# Editing an antibody against an SCP2 domain

An arginine stands on a strand of the target, in a site it shares with a histidine, acidic loop residues and nonpolar side chains. The target is an SCP2 sterol-binding domain-containing protein from a Deltaproteobacteria bacterium, and the binder is an antibody Fv.

Target sequence: MVTTFQPTTASAAVEGLPQVFDPAAAAGVEAVILFDLSGREPGQWTVVLHDGTCRVMHGRTMEPTVTLVMDSDVWLAIARGEKSGRDAFMNGEYQVNGDLMFMMRFGKIFPVS

Starting design: VH: QVQLQESGAEVMKPGASVKISCKATGYTSKIRAIEWMKQRPGGGLEYIGEIIINYNAAYYNEKFKGKATFTADTSSNTAYMQLSSLTSEDSAVYYCARSHGGLQYWGQGTTLTVSS VL: DIELTQSPATLSVTPGDSVSLSCRASQSISNKLHWYQQKSHEPPRLLIKYASTLLSGIPSRFSGSGSGTDFTLSINSVETEDFGMYFCGQTYSNVRTFGGGTKLEIK

Folding the sequences together gives this model.
């Protein structure tokens, strides 16, 4: 049995989002997601969703429709399925600026487990 | 429905530069992405990169950095690709396309011939 | 870059034959593999997206299958309009790549 998405770094977790991207769940979705990570692996990534595609770019390359501000360890735990993204948000472990309605679909667009 | 219209065929000398246009119509989305491909005679398709017209944001295949430069005019919904320092290796048909999953919408192609 | 290897390079068939075209990826690309047809002096035409989803307006004799690294385009009962080039292409990575193509020609 091959479990294909188990990133070991926060950067790999962002850069690997195309691997788990579900275009059916993203039908009609247009988003520019800025990942603004702090902590052990600080950095920014821009993730662009349009027309059933997902592209990841280093840095802030476009004006985001939604920004995720979080500690890199929190992001890595969510990406590995070790922490619920919904629970982490409700507990204030990360912040979402911008399109909160899009974030309701995030887990279905990027199913990690 | 999305339609893509490219500029006409070009004949250029080595060392020159050329600018190819791709006008998109039928776009109503906020992310107006156009992707560029090269096809040499008898060869397969090569990906050059993408421009998002309304953000003027470009992504380049590393192989084409320094050769291709993307610009856009948001008001006319037109993407441009400039090819610099032309050689015979640049002789090809150049396509613009738009994804909807796969590359669903294609321009008619712009033939570039580089000869002395 | 993700390499796509198509086989065979050429298929010579009689109208009415059924054929299968192969595309193999150098690494897993999930279902992010698409099939294109290209006739002389025309742009490519998307036939199948995401390995198996047939586009509207494409005849039902076309079908796609596979996931991961091995993908197949099938044409059940080839018609004269089907002759031409067939390419696979992937959108798994930022750098899109394409196979070298399979020429479907009349025997």
């Amino acid at each position: 049995m091959v479990t294909t998405f188990q990133p070991t770094t926060a950067s790999a977790a962002v850069e690997g989002l195309p691997q788990v991207f579900d275009p059916a769940a993203a039908a009609g979705v247009e988003a520019v997601i800025l990942f603004d990570l702090s902590g052990r692996e600080p950095g920014q990534w821009t993730v662009v969703l349009h027309d059933g595609t997902c592209r990841v770019m280093h840095g802030r390359t476009m004006e985001p429709t939604v920004t995720l501000v979080m500690d890199s360890d929190v992001w890595l735990a969510i990406a590995r399925g070790e922490k619920s993204g919904r629970d982490a948000f409700m507990n204030g472990e990360y912040q979402v600026n911008g399109d909160l309605m899009f974030m309701m679909r995030f887990g279905k667009i990027f199913p990690v487990s | 429905q999305v339609q893509l219209q490219e500029s006409g065929a070009e004949v250029m000398k080595p060392g020159a530069s050329v600018k190819i246009s791709c006008k998109a119509t039928g776009y109503t989305s906020k992310i107006r992405a156009i992707e560029w491909m090269k096809q040499r005679p008898g060869g397969g398709l090569e990906y050059i990169g993408e421009i998002i017209i309304n953000y003027n944001a470009a992504y380049y295949n590393e192989k084409f950095k320094g050769k291709a430069t993307f610009t856009a005019d948001t008001s006319s919904n037109t993407a441009y690709m400039q090819l610099s320092s032309l050689t015979s290796e640049d002789s090809a048909v150049y396509y613009c396309a738009r994804s909807h999953g796969g590359l669903q919408y294609w321009g008619q192609g712009t033939t570039l011939t580089v000869s002395s | 870059d993700i390499e796509l290897t198509q086989s065979p390079a050429t298929l010579s068939v009689t109208p009415g034959d059924s054929v299968s075209l192969s595309c193999r990826a150098s690494q897993s690309i999930s279902n992010k593999l698409h099939w294109y047809q290209q006739k002389s002096h025309e742009p490519p035409r998307l036939l199948i997206k995401y390995a198996s989803t047939l586009l509207s307006g494409i005849p039902s004799r076309f079908s796609g299958s596979g996931s991961g690294t091995d993908f197949t385009l099938s044409i059940n009962s080839v018609e004269t309009e089907d002759f031409g080039m067939y390419f696979c292409g992937q959108t798994y990575s930022n750098v899109r790549t394409f196979g070298g193509g399979t020429k479907l020609e009349i025997k």

Binder residues are marked VH or VL and numbered sequentially along each chain, not by an antibody scheme. Every structure and binding change here is a computational prediction, not an experimental observation.

## Trial 1: VH Y55->L / VL Y50->E

VH Y55 rests against target M62 and E63, while VL Y50 touches target P23 and hydrogen-bonds to the G52 backbone. Would you keep or drop a variant with leucine and glutamate in their places?

Result: Drop it; predicted binding suffers greatly. The model finds no reliable arrangement for the complex. Losing either aromatic ring could be responsible.

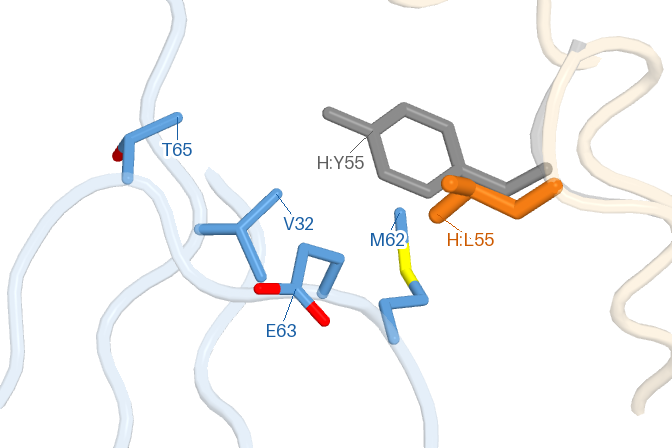
VH Y55->L overlaid on the earlier pose, with the old side chain gray, the new one orange, and target V32, M62, E63 and T65 blue. Only one of the repeated predictions is pictured each time, with dashes for its possible hydrogen bonds; the description keeps to bonds found in a majority of the models.

## Trial 2: VH R32->K / VH A33->K

In CDR-H1, VH R32 has no stable target contact, and VH A33 lies against target H50. Would lysines at both positions be a gain or a loss?

Result: A predicted gain, and both edits carry forward. VH K32 still lacks a steady partner, but VH K33 keeps the H50 contact and hydrogen-bonds to target T53. Its longer reach plausibly helps, though neither edit is tested alone.

Elsewhere, VH I31 gains a backbone hydrogen bond to target H50, VH I52 meets target V48, and VL K32 bonds to the target Q19 backbone. VH E35 loses its salt bridge to target R55, and VH E50 its bond to target H50.

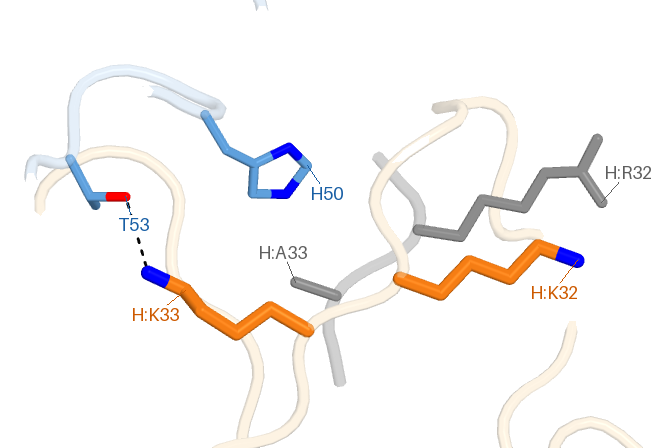
VH R32->K / VH A33->K with target H50 and T53.

## Trial 3: VH Y27->Q / VH I52->T

VH Y27 grazes target H50, and VH I52 nestles against target V48 and M62. In the model, do glutamine and threonine tighten or loosen the complex?

Result: They loosen it greatly, leaving no dependable pose. Smaller, polar threonine may suit the nonpolar patch poorly, although the glutamine could also contribute.

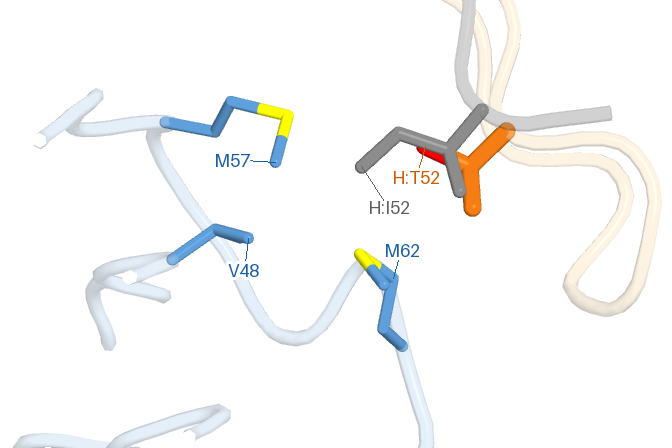
VH I52->T with target V48, M57 and M62.

## Trial 4: VL Y92->F / VL S93->G

In CDR-L3, VL Y92 leans on target Q19, and their backbones share a hydrogen bond. VL S93 has no lasting contact. How does a variant with phenylalanine and glycine fare against the best design so far?

Result: It fares worse in the prediction. VL F92 still touches Q19, but the backbone bond is gone. That bond does not use the tyrosine hydroxyl, so a more flexible loop is one possible explanation.

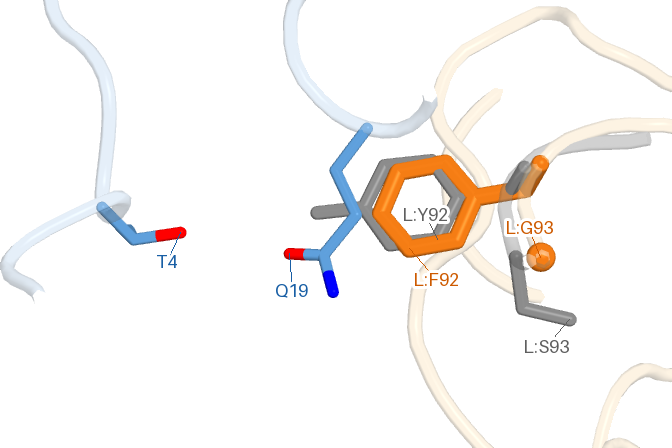
VL Y92->F / VL S93->G with target T4 and Q19.

## Trial 5: VH Y27->I / VL K32->R

VH Y27 only brushes target H50, whereas VL K32 in CDR-L1 hydrogen-bonds to the target backbone at P18, Q19 and F21. What's the verdict on isoleucine and arginine?

Result: Strongly unfavourable, with much weaker predicted binding. The binder shifts, VL R32 instead touches target P23 and bonds to its backbone, and VH I27 has no steady contact. VH G101 gains a hydrogen bond to target D51, but VH K30, I31 and A57 lose interactions with target E30, H50 and M62, respectively. Arginine keeps the charge but may not fit where lysine does.

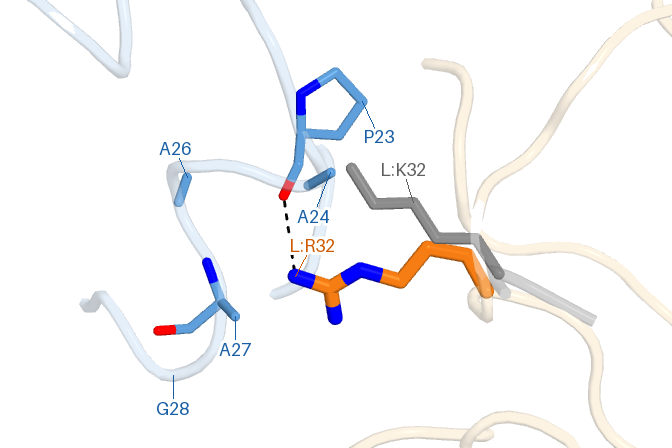
VL K32->R, with the old binder overlaid on the new pose, beside target P23, A24, A26, A27 and G28.

## Trial 6: VH S29->E / VH R98->Y

VH S29 lightly touches target E30 and H50, and VH R98 in CDR-H3 forms a salt bridge with target D51. Would you keep or drop glutamate and tyrosine here?

Result: Drop them; modelled binding suffers badly. VH E29 hydrogen-bonds to H50 but sits near the like charges of E30 and D51, while VH Y98 merely skims H50. VH H100 gains a bond to target D51, but VH K30 and K33 lose contacts. Repulsion and the missing salt bridge probably outweigh the new bonds.

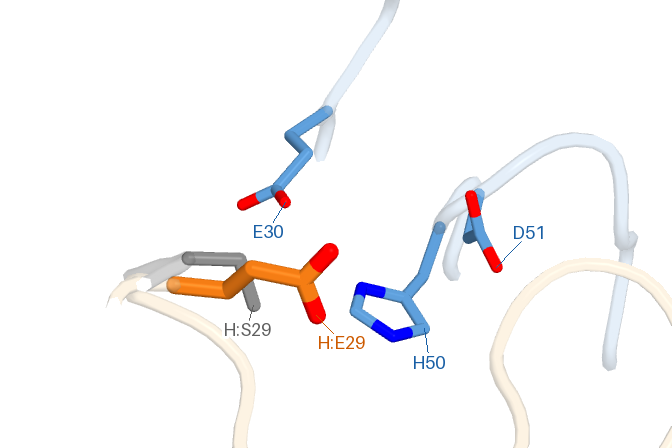
VH S29->E with target E30, H50 and D51.

## Trial 7: VH E50->Y

VH E50 in CDR-H2 lies against target R55 and forms a salt bridge with it. Would tyrosine be a gain or a loss?

Result: A large predicted loss. The new contacts are uncertain, but a bulky neutral ring probably cannot replace the arginine's charge partner.

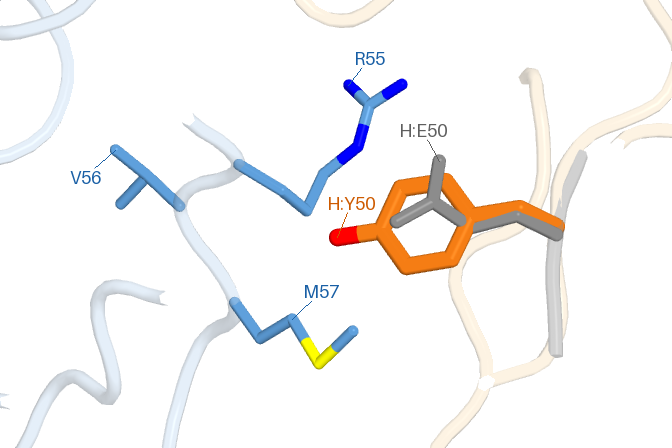
VH E50->Y overlaid on the earlier pose, with target R55, V56 and M57.

## Trial 8: VL K32->V / VL S93->V

VL K32 bonds to the target backbone at P18, Q19 and F21, while VL S93 has no regular partner. Do valines at both positions tighten or loosen the modelled complex?

Result: They loosen it severely, and no trustworthy pose emerges. Valine's side chain cannot donate lysine's hydrogen bonds, a likely cause, though the other edit may matter too.

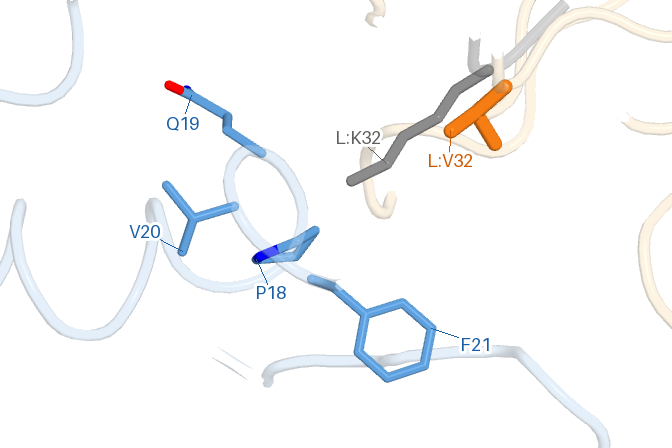
VL K32->V overlaid on the earlier pose, with target P18, Q19, V20 and F21.

## Trial 9: VL N94->R

VL N94 hydrogen-bonds to target R55 and the V56 backbone, and also rests on V56. How does arginine fare compared with the best design so far?

Result: It fares far worse in the model, which cannot place the binder reliably. Arginine may be too long for these close bonds, and it could repel R55.

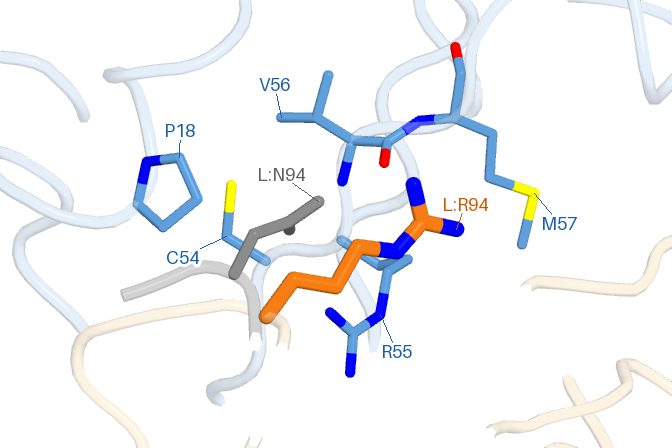
VL N94->R overlaid on the earlier pose, with target P18, C54, R55, V56 and M57.

## Trial 10: VH I52->L

VH I52 in CDR-H2 sits against target V48 and M62. What's the verdict on its isomer, leucine?

Result: Very unfavourable, with far weaker computed binding and no settled pose to explain why. Since leucine is similarly nonpolar, isoleucine's exact shape may matter.

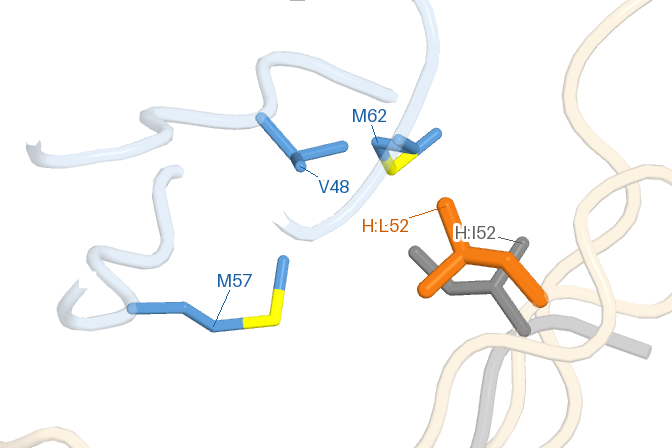
VH I52->L with target V48, M57 and M62.

## Trial 11: VH I31->A / VH S99->Q

VH I31 contacts target E30, V48 and H50, and its backbone bonds to H50. VH S99 just reaches target D51 and T53. Would you keep or drop alanine and glutamine?

Result: Drop them; expected binding falls sharply, and the pose is unresolved. Alanine may leave a gap, glutamine may crowd the interface, or both.

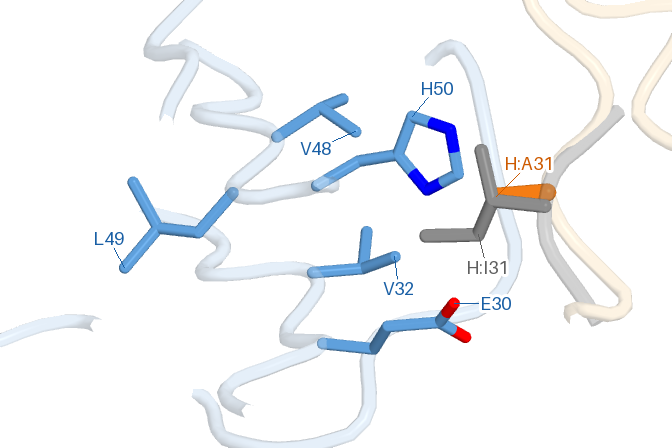
VH I31->A overlaid on the earlier pose, with target E30, V32, V48, L49 and H50.

## Trial 12: VH S29->N / VH Y55->R

VH S29 makes glancing contact with target E30 and H50, and VH Y55 lies on target M62. Would asparagine and arginine be a gain or a loss?

Result: A heavy predicted loss, without a credible pose. Charged arginine may cover methionine less well than a ring does, but its effect cannot be separated from the asparagine's.

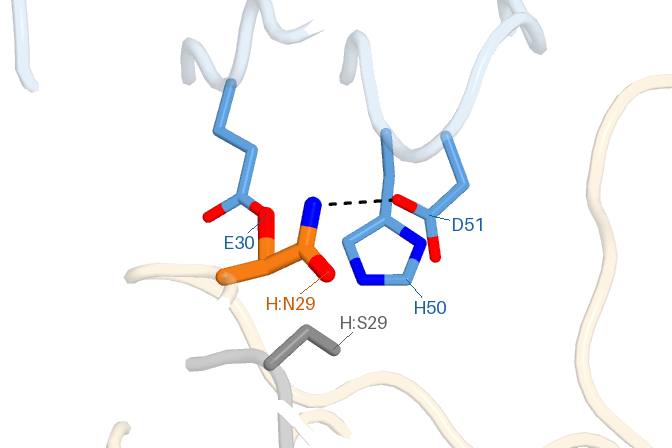
VH S29->N with target E30, H50 and D51.

## Trial 13: VH K30->Q / VH I31->E

The VH K30 backbone bonds to target E30. VH I31 fits against target E30, V48 and H50, with a backbone bond to H50. Do glutamine and glutamate tighten or loosen the computed complex?

Result: They loosen it greatly, and the binder's placement becomes uncertain. A plausible reason is that glutamate trades nonpolar packing for a negative charge near target E30.

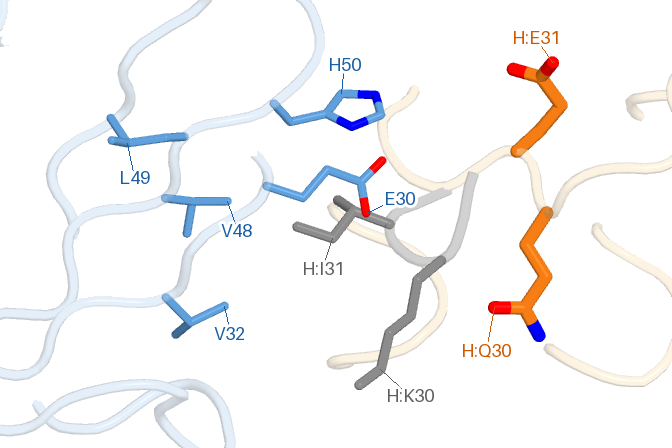
VH K30->Q / VH I31->E overlaid on the earlier pose, with target E30, V32, V48, L49 and H50.

## Trial 14: VH Y59->W

VH Y59 in CDR-H2 rests on target R55 and M57. How does tryptophan fare compared with the best design so far?

Result: It fares better in the prediction and carries forward. VH W59 keeps both contacts and adds a hydrogen bond to the target V56 backbone. VH K30 loses its bond to target E30, and VH K33 its contact with target H50. The broader ring and its NH donor probably make up for these losses.

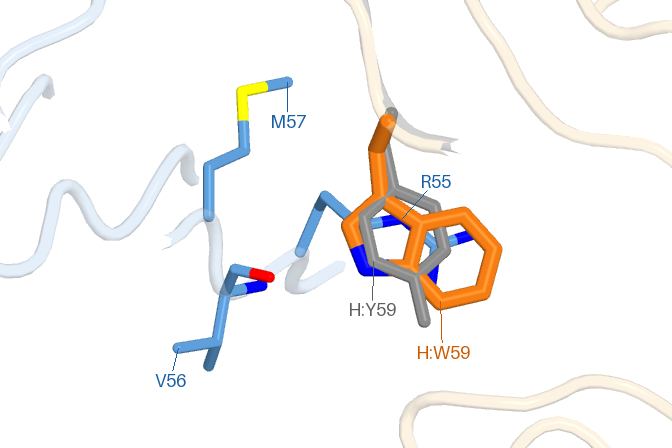
VH Y59->W with target R55, V56 and M57.

## Trial 15: VH S29->G / VL T91->V

In the best design so far, VH S29 hydrogen-bonds to target E30 and H50, and VL T91 grazes target P18. What's the verdict on glycine and valine?

Result: Favourable: predicted binding improves, and both edits are kept. VH G29 only brushes E30, and VL V91 still grazes P18. The backbones of VH K30 and I31 gain bonds to target E30, while VH H100 loses contact with target D51. Glycine may let CDR-H1 settle against the target, but neither edit is isolated.

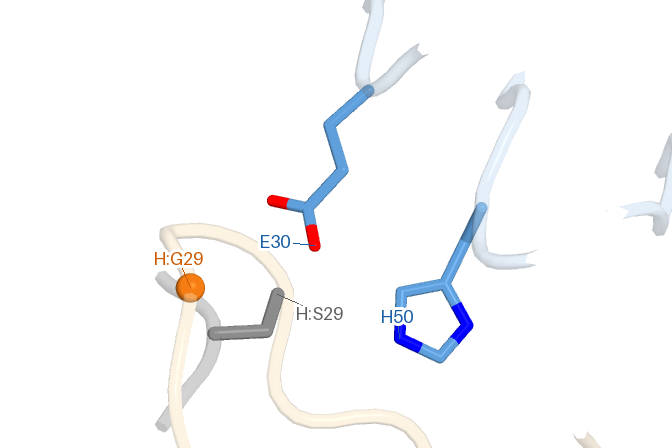
VH S29->G with target E30 and H50.

## The resulting design

The overall best carries VH S29->G / VH R32->K / VH A33->K / VH Y59->W / VL T91->V. It is predicted to bind far better than the start, with a confidently modelled interface. VH W59 still lies on target R55 and M57, although its bond to V56 no longer appears.

Final design: VH: QVQLQESGAEVMKPGASVKISCKATGYTGKIKKIEWMKQRPGGGLEYIGEIIINYNAAWYNEKFKGKATFTADTSSNTAYMQLSSLTSEDSAVYYCARSHGGLQYWGQGTTLTVSS VL: DIELTQSPATLSVTPGDSVSLSCRASQSISNKLHWYQQKSHEPPRLLIKYASTLLSGIPSRFSGSGSGTDFTLSINSVETEDFGMYFCGQVYSNVRTFGGGTKLEIK

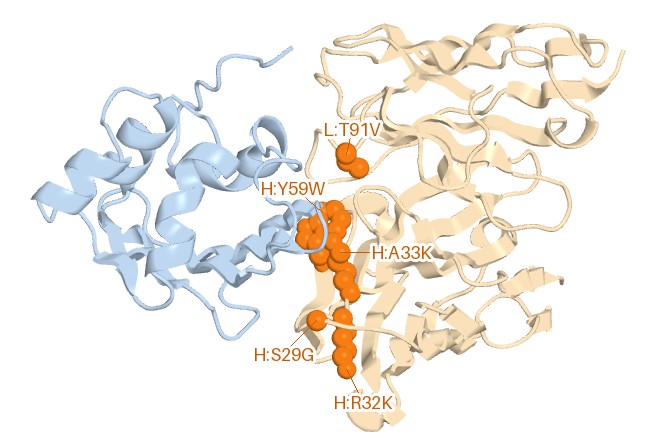
The final complex, with the target pale blue, the binder pale orange and side chains that differ from the start as orange spheres.

## What this target wants

Around target R55, the predictions favour an acidic partner at VH E50, a broad aromatic ring at VH W59 and a compact hydrogen-bonding side chain at VL N94. Against target V48 and M62, they favour VH I52, even over leucine.

Evidence from paired edits is less direct. It supports nonpolar bulk at VH I31, lysines at VH K33 and VL K32 to reach target T53 and the target backbone, and VH R98 opposite target D51. It also supports keeping VH Y55, VL Y50 and VL Y92, with a small residue at VH G29.

The predictions argue against adding negative charge near target E30 and D51, placing arginine beside target R55, or giving up the salt bridges of VH E50 and R98. Even a chemically conservative edit can be costly where a side chain already fits.